The target is a DUF559 domain-containing protein from bacteria, DUF being the label for a domain of unknown function. The binder is an antibody Fv, made of a VH and a VL chain, and residues are numbered sequentially along each chain as shown.

Target sequence: MPNTSNPALRAYAQKLRRNMTAEERRLWNGFLRSLPFTVNRQKVIGNFIVDFYCARARLVIELDGSQHYRKTGKAADHARDAFLNSLGLTVLRYSNLDINRNFTGVCADIARHLP
Starting binder: VH: QVQLVQSGAEVKKPGSSVKVSCKASGGDIDFIALGWVRQAPGQGLEWVGSVFALLDKINYARKFQGRVTITADKSSNIAYMELTSLRFEDTAVYYCARYQREDDEDSDEDSDILLAVWGQGTTVTVSS VL: QSALTQPPSASGSPGQSVTISCTGTYNDVGGYNYVSWYQQHAGKVPKLMIFEDSRRASGVPDRFSGSKSGNTASLTVSGLQAEDEADYYCSSTKNRGIKSVFGGGTKLTVL

Modelled complex:
């Protein structure tokens, strides 16, 4: 199981959950919230906060617009993805445009990665 | 915010069928999990079945197996519950409700889905 | 014919506490499935009060609490108020497969 016990990041994750972007709220309320698998919002994994996490599917979902909410001065997306991949997690990444213009395609793509 | 609005009251004869509709607004019917629950006069809540169209998941309570069909129509954004071979005992209010997680913003704890957003109900009366 | 058994009624005076039980099998209550509780006032749609055995839904007063021990879940309403008079249902969702079962319901009367 990934390490999720960083207290400072947990407090910051709470702030991010209160201030989700419109695209994050759309994906959450319009789809992920109904999935019959636990999906966590703004989950602490190691030194990062990911937008959405499904442990059962070993899946992380990232929306590009949310990077402004990360606490660390973070590395490029590929370093973050490499760390998550090293934990056995698949990372799906979507732009705000993908959410706004192709919501159906985003949901279908996520569904293909579910057990 | 998804909202659910159901079709109006129906009066049916024994042996006929009824098709109750549930229209989603603020979301796409295919991408949410819906449950159907009924309540006979003076009686408790009874689960009928569920659908999650995108995931191709449909479930029926054993009691209704063979008489109930639950569908979702993406083009109209309406889900349907059809109950056939109606009996007097099928007189009830029929609800659609959305399965969703109900956790607060202050927690990253695991949560489960449950019926949280309810339609207003559709009264079906089976009478001769 | 409910898989979850609740007492048909419960009562208490204003200010008192009342506990409503919900008993099922290991597979419905005691094992892997969480219990939720719904409140329904006459003529209204059900409202989620408690989920995951003991967590309060948003906006629910802290005088509503839930617990589970063995195959029995419990809803406790403390500091009873007149507006608590309603029907209360327990429910369990199986295997995260969007399947649910309800208890038979308990009519709570505030004396």
């Amino acid at each position: 199981m990934p390490n999720t016990s960083n207290p400072a990041l947990r407090a910051y994750a709470q702030k991010l959950r209160r201030n989700m972007t419109a695209e994050e709220r759309r994906l959450w309320n319009g789809f992920l919230r109904s999935l019959p698998f636990t999906v966590n919002r703004q989950k602490v994994i190691g030194n990062f906060i990911v937008d959405f996490y499904c442990a059962r599917a070993r899946l992380v979902i990232e929306l590009d617009g949310s990077q402004h909410y990360r606490k660390t001065g973070k590395a490029a997306d590929h370093a973050r993805d490499a760390f998550l991949n090293s934990l056995g997690l698949t990372v799906l990444r979507y732009s705000n445009l993908d959410i706004n213009r192709n919501f159906t395609g985003v949901c279908a793509d996520i569904a293909r990665h579910l057990p | 915010q998804v909202q659910l609005v159901q079709s109006g009251a129906e009066v049916k004869k024994p042996g006929s069928s009824v098709k109750v509709s549930c229209k989603a607004s603020g979301g796409d019917i295919d991408f949410i999990a819906l449950g159907w629950v009924r309540q006979a006069p003076g009686q408790g809540l009874e689960w009928v079945g569920s659908v999650f169209a995108l995931l191709d998941k449909i479930n029926y309570a054993r009691k209704f197996q063979g008489r109930v069909t639950i569908t979702a129509d993406k083009s109209s954004n309406i889900a349907y519950m059809e109950l056939t071979s109606l009996r007097f005992e099928d007189t009830a209010v029929y609800y659609c409700a959305r399965y969703q997680r109900e956790d607060d913003e202050d927690s990253d704890e695991d949560s489960d889905i449950l019926l949280a957003v309810w339609g207003q109900g559709t009264t079906v009366t089976v009478s001769s | 014919q409910s898989a979850l058994t609740q007492p048909p009624s419960a009562s208490g005076s204003p200010g008192q506490s009342v506990t409503i039980s919900c008993t099922g099998t290991y597979n419905d209550v005691g094992g892997y499935n969480y219990v939720s509780w719904y409140q329904q006032h006459a003529g209204k749609v059900p409202k989620l009060m408690i989920f995951e055995d003991s967590r309060r839904a948003s906006g629910v007063p802290d005088r509503f609490s839930g617990s589970k021990s063995g195959n029995t879940a419990s809803l406790t309403v403390s500091g009873l108020q007149a507006e608590d008079e309603a029907d209360y249902y327990c429910s369990s969702t199986k295997n995260r497969g969007i399947k649910s079962v309800f208890g038979g319901g308990t009519k709570l009367t505030v004396l």

The site on the target is a mix of greasy and charged surface. Its greasy part includes F31, L35, P36 and F37, next to a helical patch with F103, C107, A108 and A111. Around this sit several arginines, among them R17, R18, R33 and R41. The starting VH meets the greasy part with F31, F52, L54 and L55, and lays a long, acid-rich CDR-H3 among the arginines.

Both the structures and the changes in binding described here come from computational models; nobody has measured them. Each step alters the baseline, meaning the best design so far, and a variant becomes the new baseline only if it is predicted to bind better.

Is this binder a worse binder after VH Y99→H/S107→F, two mutations in CDR-H3, than the baseline is? Yes, it is predicted to bind far worse, so the baseline stays as it is. The contacts hardly explain so large a drop. The backbone of residue 99 hydrogen-bonds to the target's S34 with either side chain, and residue 107 only grazes the target's R17 before and after. The one listed loss is elsewhere, where VH I113 no longer packs against S34. Since the two mutations arrive together, neither can be blamed alone.

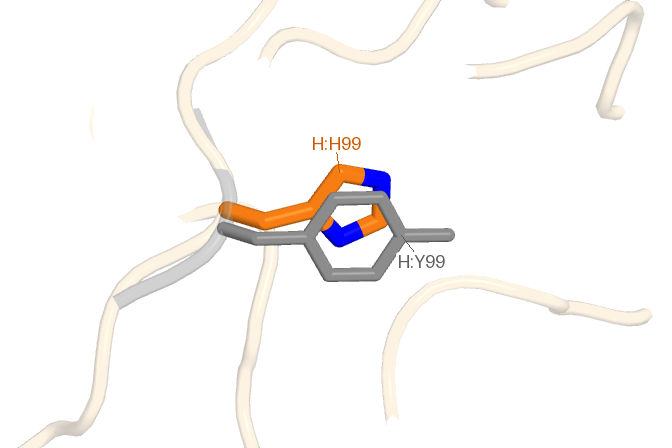
VH Y99→H, with the old side chain in gray and the new one in orange; the target, which would be blue, has no residue close enough to be drawn. Only one of the repeated predictions is pictured each time, with dashes for its possible hydrogen bonds; a bond that most other predictions lack is treated as absent in the text.

So if I introduce VH F52→H, in CDR-H2, does binding go down? No, it is predicted to go up, and H52 joins the baseline. F52 packs against the target's F31, S34, L35 and P36, whereas H52 touches the same four only lightly. Nearby, VH I32 now packs on S34, while VH R98 gives up a hydrogen bond to that residue. The contacts don't show plainly why this helps, but they suggest that the phenylalanine's broad packing is not essential here.

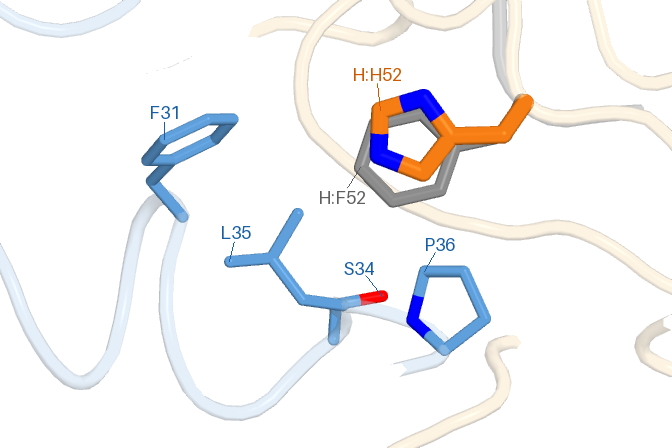
VH F52→H beside the target's F31, S34, L35 and P36.

Suppose VH F31→L/VL N95→E were present, one mutation in CDR-H1 and one in CDR-L3. Would this binder become a poorer binder of the target? No, a better one is predicted, and both mutations are carried forward. L31 still packs on the target's F31, F103 and C107, though it loses T104, so the position stays greasy with a smaller side chain. On VL, N95 makes only slight contact with P36, while E95 packs on it and its side chain hydrogen-bonds to the backbone of F37 and T38. VH D108 also gains a salt bridge with R17, and VH D104 loses a backbone hydrogen bond to R41. The new VL contacts may contribute, but the pair cannot be separated here.

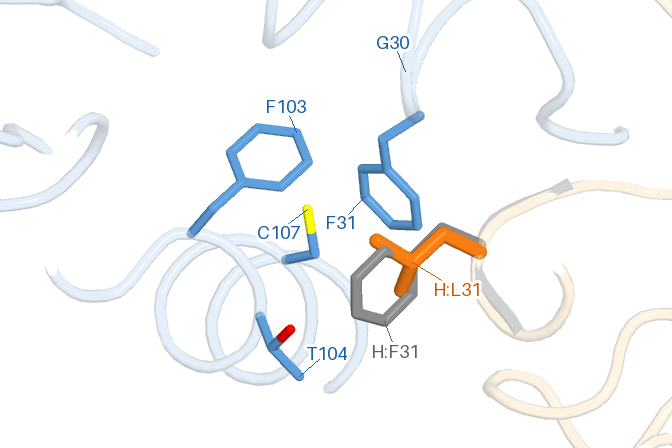
VH F31→L beside the target's G30, F31, F103, T104 and C107.

Evaluate the effect of VH R101→H, in CDR-H3, on the affinity of the binder for the target. No discernible effect on affinity is predicted, and the baseline keeps R101. Both side chains hydrogen-bond to the backbone of the target's L35 and F37, and both residues keep their backbone bonds to R33. Histidine loses the packing on T38, and VL E95 loses its contacts with P36 and F37. Histidine is also polar, which probably lets it stand in for arginine at this spot.

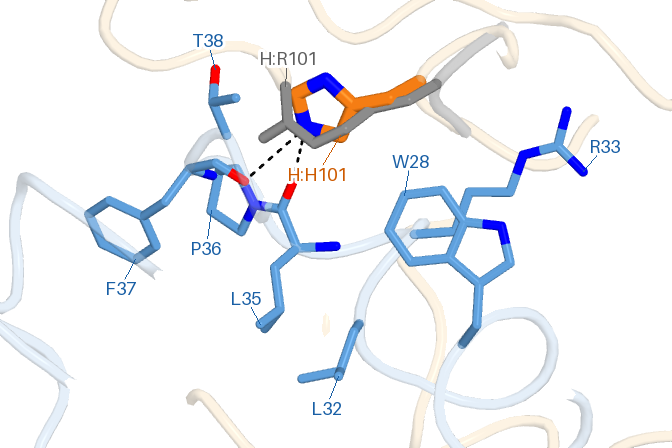
VH R101→H among target residues including R33, L35, F37 and T38.

Does the VH D110→S/VL I98→L variant outperform the baseline at binding? No, they are predicted to perform alike, and the baseline is unchanged. In CDR-H3, D110 packs on the target's T38, while the side chain of S110 hydrogen-bonds to the backbone of V39. In CDR-L3, isoleucine and leucine both pack on P36, as one might expect of two greasy side chains of similar size. The salt bridge between VH D108 and R17 disappears, yet the prediction does not fall.

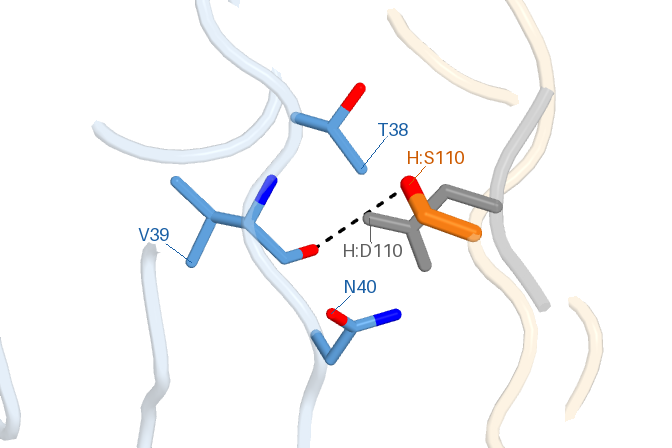
VH D110→S beside the target's T38, V39 and N40.

How would you characterise the impact of VH E105→R, in CDR-H3, on the bound state? The bound state is predicted to be unaltered, and E105 remains in the baseline. E105 packs on the target's R18 and its backbone hydrogen-bonds to R17. R105 keeps the packing but loses the backbone bond. Putting a positive charge among arginines looks like a poor idea on paper, and the contacts don't explain why the model sees no penalty.

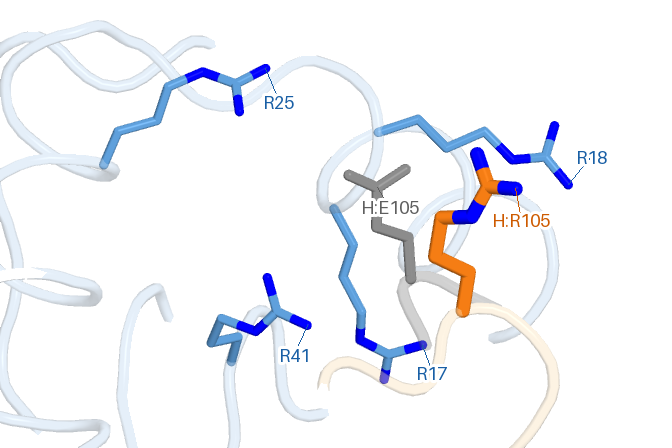
VH E105→R beside the target's R17, R18, R25 and R41.

Is this binder a worse binder after VH L55→G/E105→Q, in CDR-H2 and CDR-H3, than the baseline is? Yes, it is predicted to bind far worse, and the baseline stands. L55 packs on the target's P36, and glycine, with no side chain to offer, makes no steady contact. VH L54 also lets go of C107 and A108. At 105, glutamine's backbone bonds to R18 instead of R17, and the packing on R18 is gone. The lost greasy contact at 55 is the likelier cause, because E105→R alone cost nothing, but glutamine was never tried by itself.

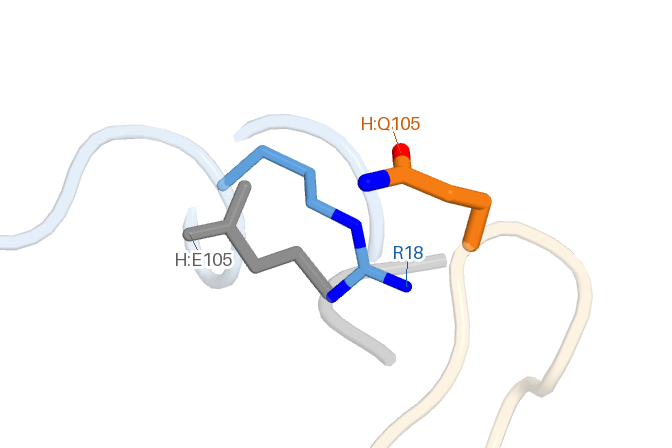
VH E105→Q beside the target's R18, with the old binder laid onto the new pose.

So if I introduce VH H52→M/D103→S, in CDR-H2 and CDR-H3, does binding go down? No, it is predicted to hold steady, and neither mutation is kept. M52 packs on the target's F31 and L35, where H52 only brushes the surface. D103 forms a salt bridge with R41, and the uncharged S103 cannot. A gain at 52 might be offsetting a loss at 103, or neither may matter much; the paired result cannot say which.

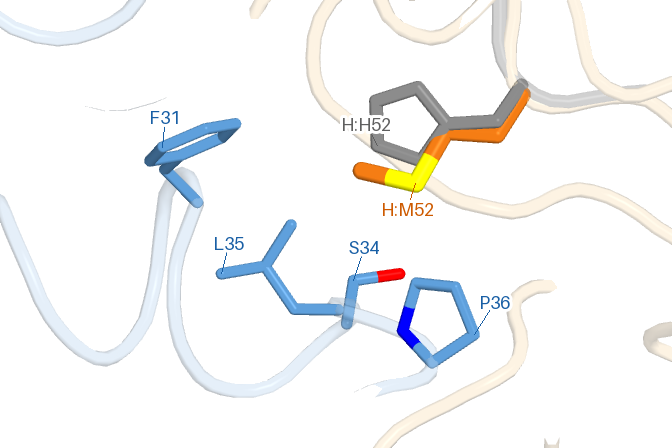
VH H52→M beside the target's F31, S34, L35 and P36.

Suppose VH E109→A/D110→S were present, side by side in CDR-H3. Would this binder become a poorer binder of the target? No, it is predicted to be about as good as before, and the baseline does not move. Residue 109 merely skims the target's N40 as either glutamate or alanine, so there is little contact to lose. S110 trades packing on T38 for a side-chain hydrogen bond to the backbone of V39. VH D108 swaps its salt bridge partner from R17 to K43, another positive residue.

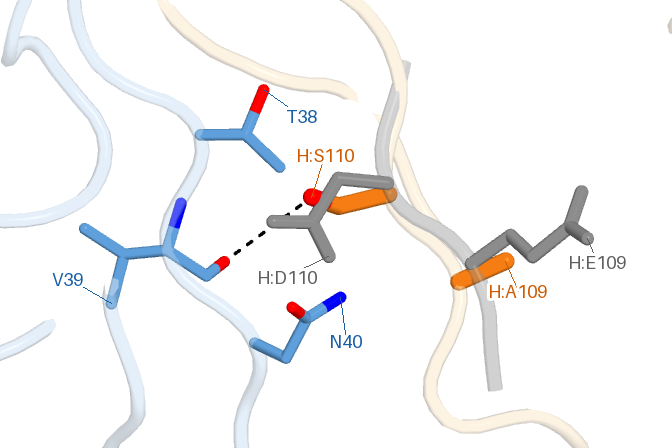
VH E109→A and D110→S beside the target's T38, V39 and N40.

Evaluate the effect of VH D104→E, in CDR-H3, on the affinity of the binder for the target. No discernible effect on affinity is predicted, and D104 stays. Both side chains make only marginal contact with the target's R41. They carry the same negative charge and differ by little in length, which fits a flat result.

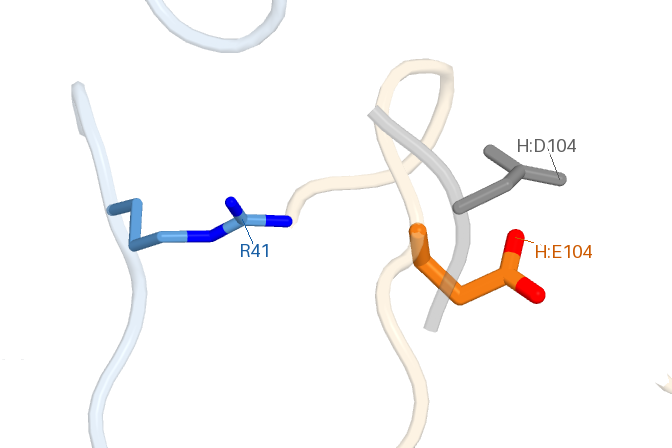
VH D104→E beside the target's R41.

Does the VH D110→S variant, with that mutation now on its own, outperform the baseline at binding? No, the two are predicted to perform alike, and D110 is retained. The packing on the target's T38 gives way to a hydrogen bond from the serine side chain to the backbone of V39. VH D108 loses R17, and VL E95 loses its bond to F37. One polar contact seems to replace another adequately, so a negative charge does not appear to be required at 110.

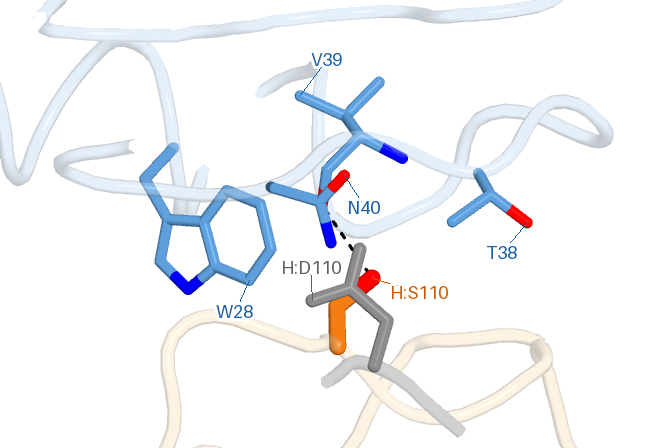
VH D110→S beside the target's W28, T38, V39 and N40.

How would you characterise the impact of VH D28→T, in CDR-H1, on the bound state? The bound state is predicted to be unaltered, and the baseline keeps D28. The aspartate has only a faint contact with the target's F103, and threonine has no steady one. With so little at stake, a flat result is unsurprising.

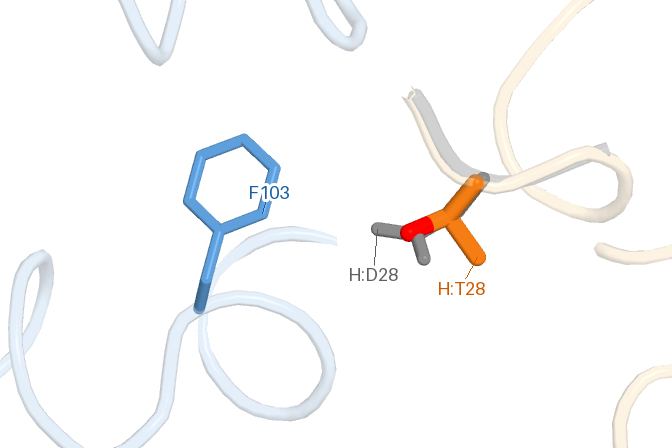
VH D28→T beside the target's F103.

Is this binder a worse binder after VH L31→S, in CDR-H1, than the baseline is? Yes, it is predicted to bind worse, and L31 stays. Leucine packs on the target's F31, F103 and C107, whereas serine only lightly touches G30, F31, S34 and C107. Serine is small and polar, so it probably cannot fill a greasy spot that leucine covers well.

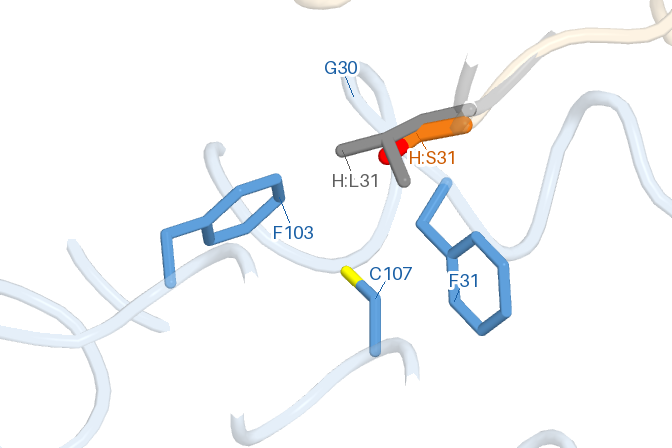
VH L31→S beside the target's G30, F31, F103 and C107.

So if I introduce VL E95→D, in CDR-L3, does binding go down? No, it is predicted to hold steady, and E95 remains. Glutamate packs on the target's P36 and its side chain hydrogen-bonds to the backbone of F37 and T38. Aspartate, with the same charge but a shorter reach, makes no steady contact. VL I98 also stops packing on P36. That the prediction survives all this suggests those VL contacts add little.

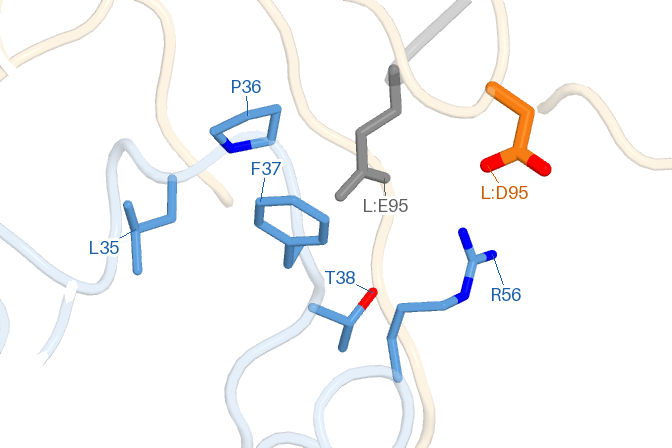
VL E95→D beside target residues including P36, F37, T38 and R56.

Suppose VH L31→I/I32→P were present, neighbours in CDR-H1. Would this binder become a poorer binder of the target? Yes, a poorer one is predicted, and the baseline is unchanged. I31 still packs on the target's F31, F103 and C107, adds T104, and gains a backbone bond to G30. P32, however, loses I32's packing on S34, and VH A33 loses its backbone hydrogen bond to the same residue. The proline is the more natural suspect, since position 31 stays greasy and well packed, but the two mutations were not tested apart.

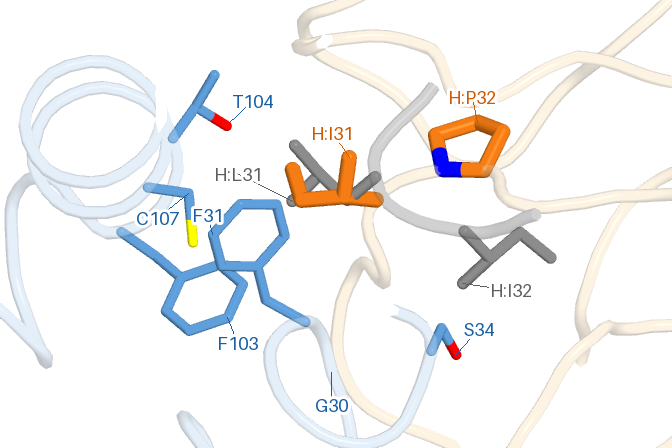
VH L31→I and I32→P beside target residues including F31, S34, F103 and C107.

The overall best design is therefore the start plus VH F52→H, VH F31→L and VL N95→E, and it is predicted to bind far better than the start.

Final binder: VH: QVQLVQSGAEVKKPGSSVKVSCKASGGDIDLIALGWVRQAPGQGLEWVGSVHALLDKINYARKFQGRVTITADKSSNIAYMELTSLRFEDTAVYYCARYQREDDEDSDEDSDILLAVWGQGTTVTVSS VL: QSALTQPPSASGSPGQSVTISCTGTYNDVGGYNYVSWYQQHAGKVPKLMIFEDSRRASGVPDRFSGSKSGNTASLTVSGLQAEDEADYYCSSTKERGIKSVFGGGTKLTVL

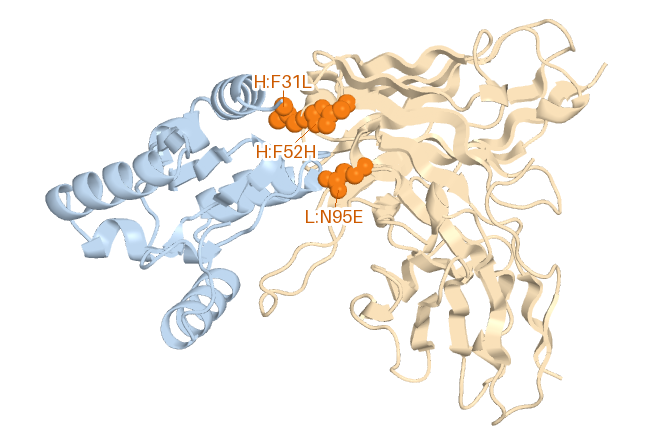
The whole final complex, with the target in pale blue, the binder in pale orange, and the side chains that differ from the start as orange spheres.

What does this target want from a binder? The predictions favor a greasy VH core. Position 31 should carry a nonpolar side chain against the target's F31, F103 and C107: leucine does well, and serine is predicted to be worse. Leucine at 55, against P36, looks worth keeping, though its removal was tested only together with a change at 105. L54 packs on F31, C107, A108 and A111, and was never varied. Position 52 is less demanding: histidine is favored over phenylalanine, and methionine held level alongside D103→S.

Around that core, the acids of CDR-H3 suit a surface rich in arginine. In the final model E102, D103, D106 and D108 pair with R33, R41, R18 and R17. Not every charge is needed, however. Serine at 110 is tolerated, as is arginine at 105, and the D108 bridge comes and goes without a clear cost. R101 can become histidine, which keeps most of its hydrogen bonds. On VL, position 95 accepts glutamate or aspartate, so the benefit of the step that brought in E95 cannot be pinned on its contacts.

What to avoid, as far as the predictions go, is a small polar residue at VH 31 and, probably, an empty position at VH 55. Two pairs also call for caution, Y99→H with S107→F and L31→I with I32→P, although which member of each does the harm remains open.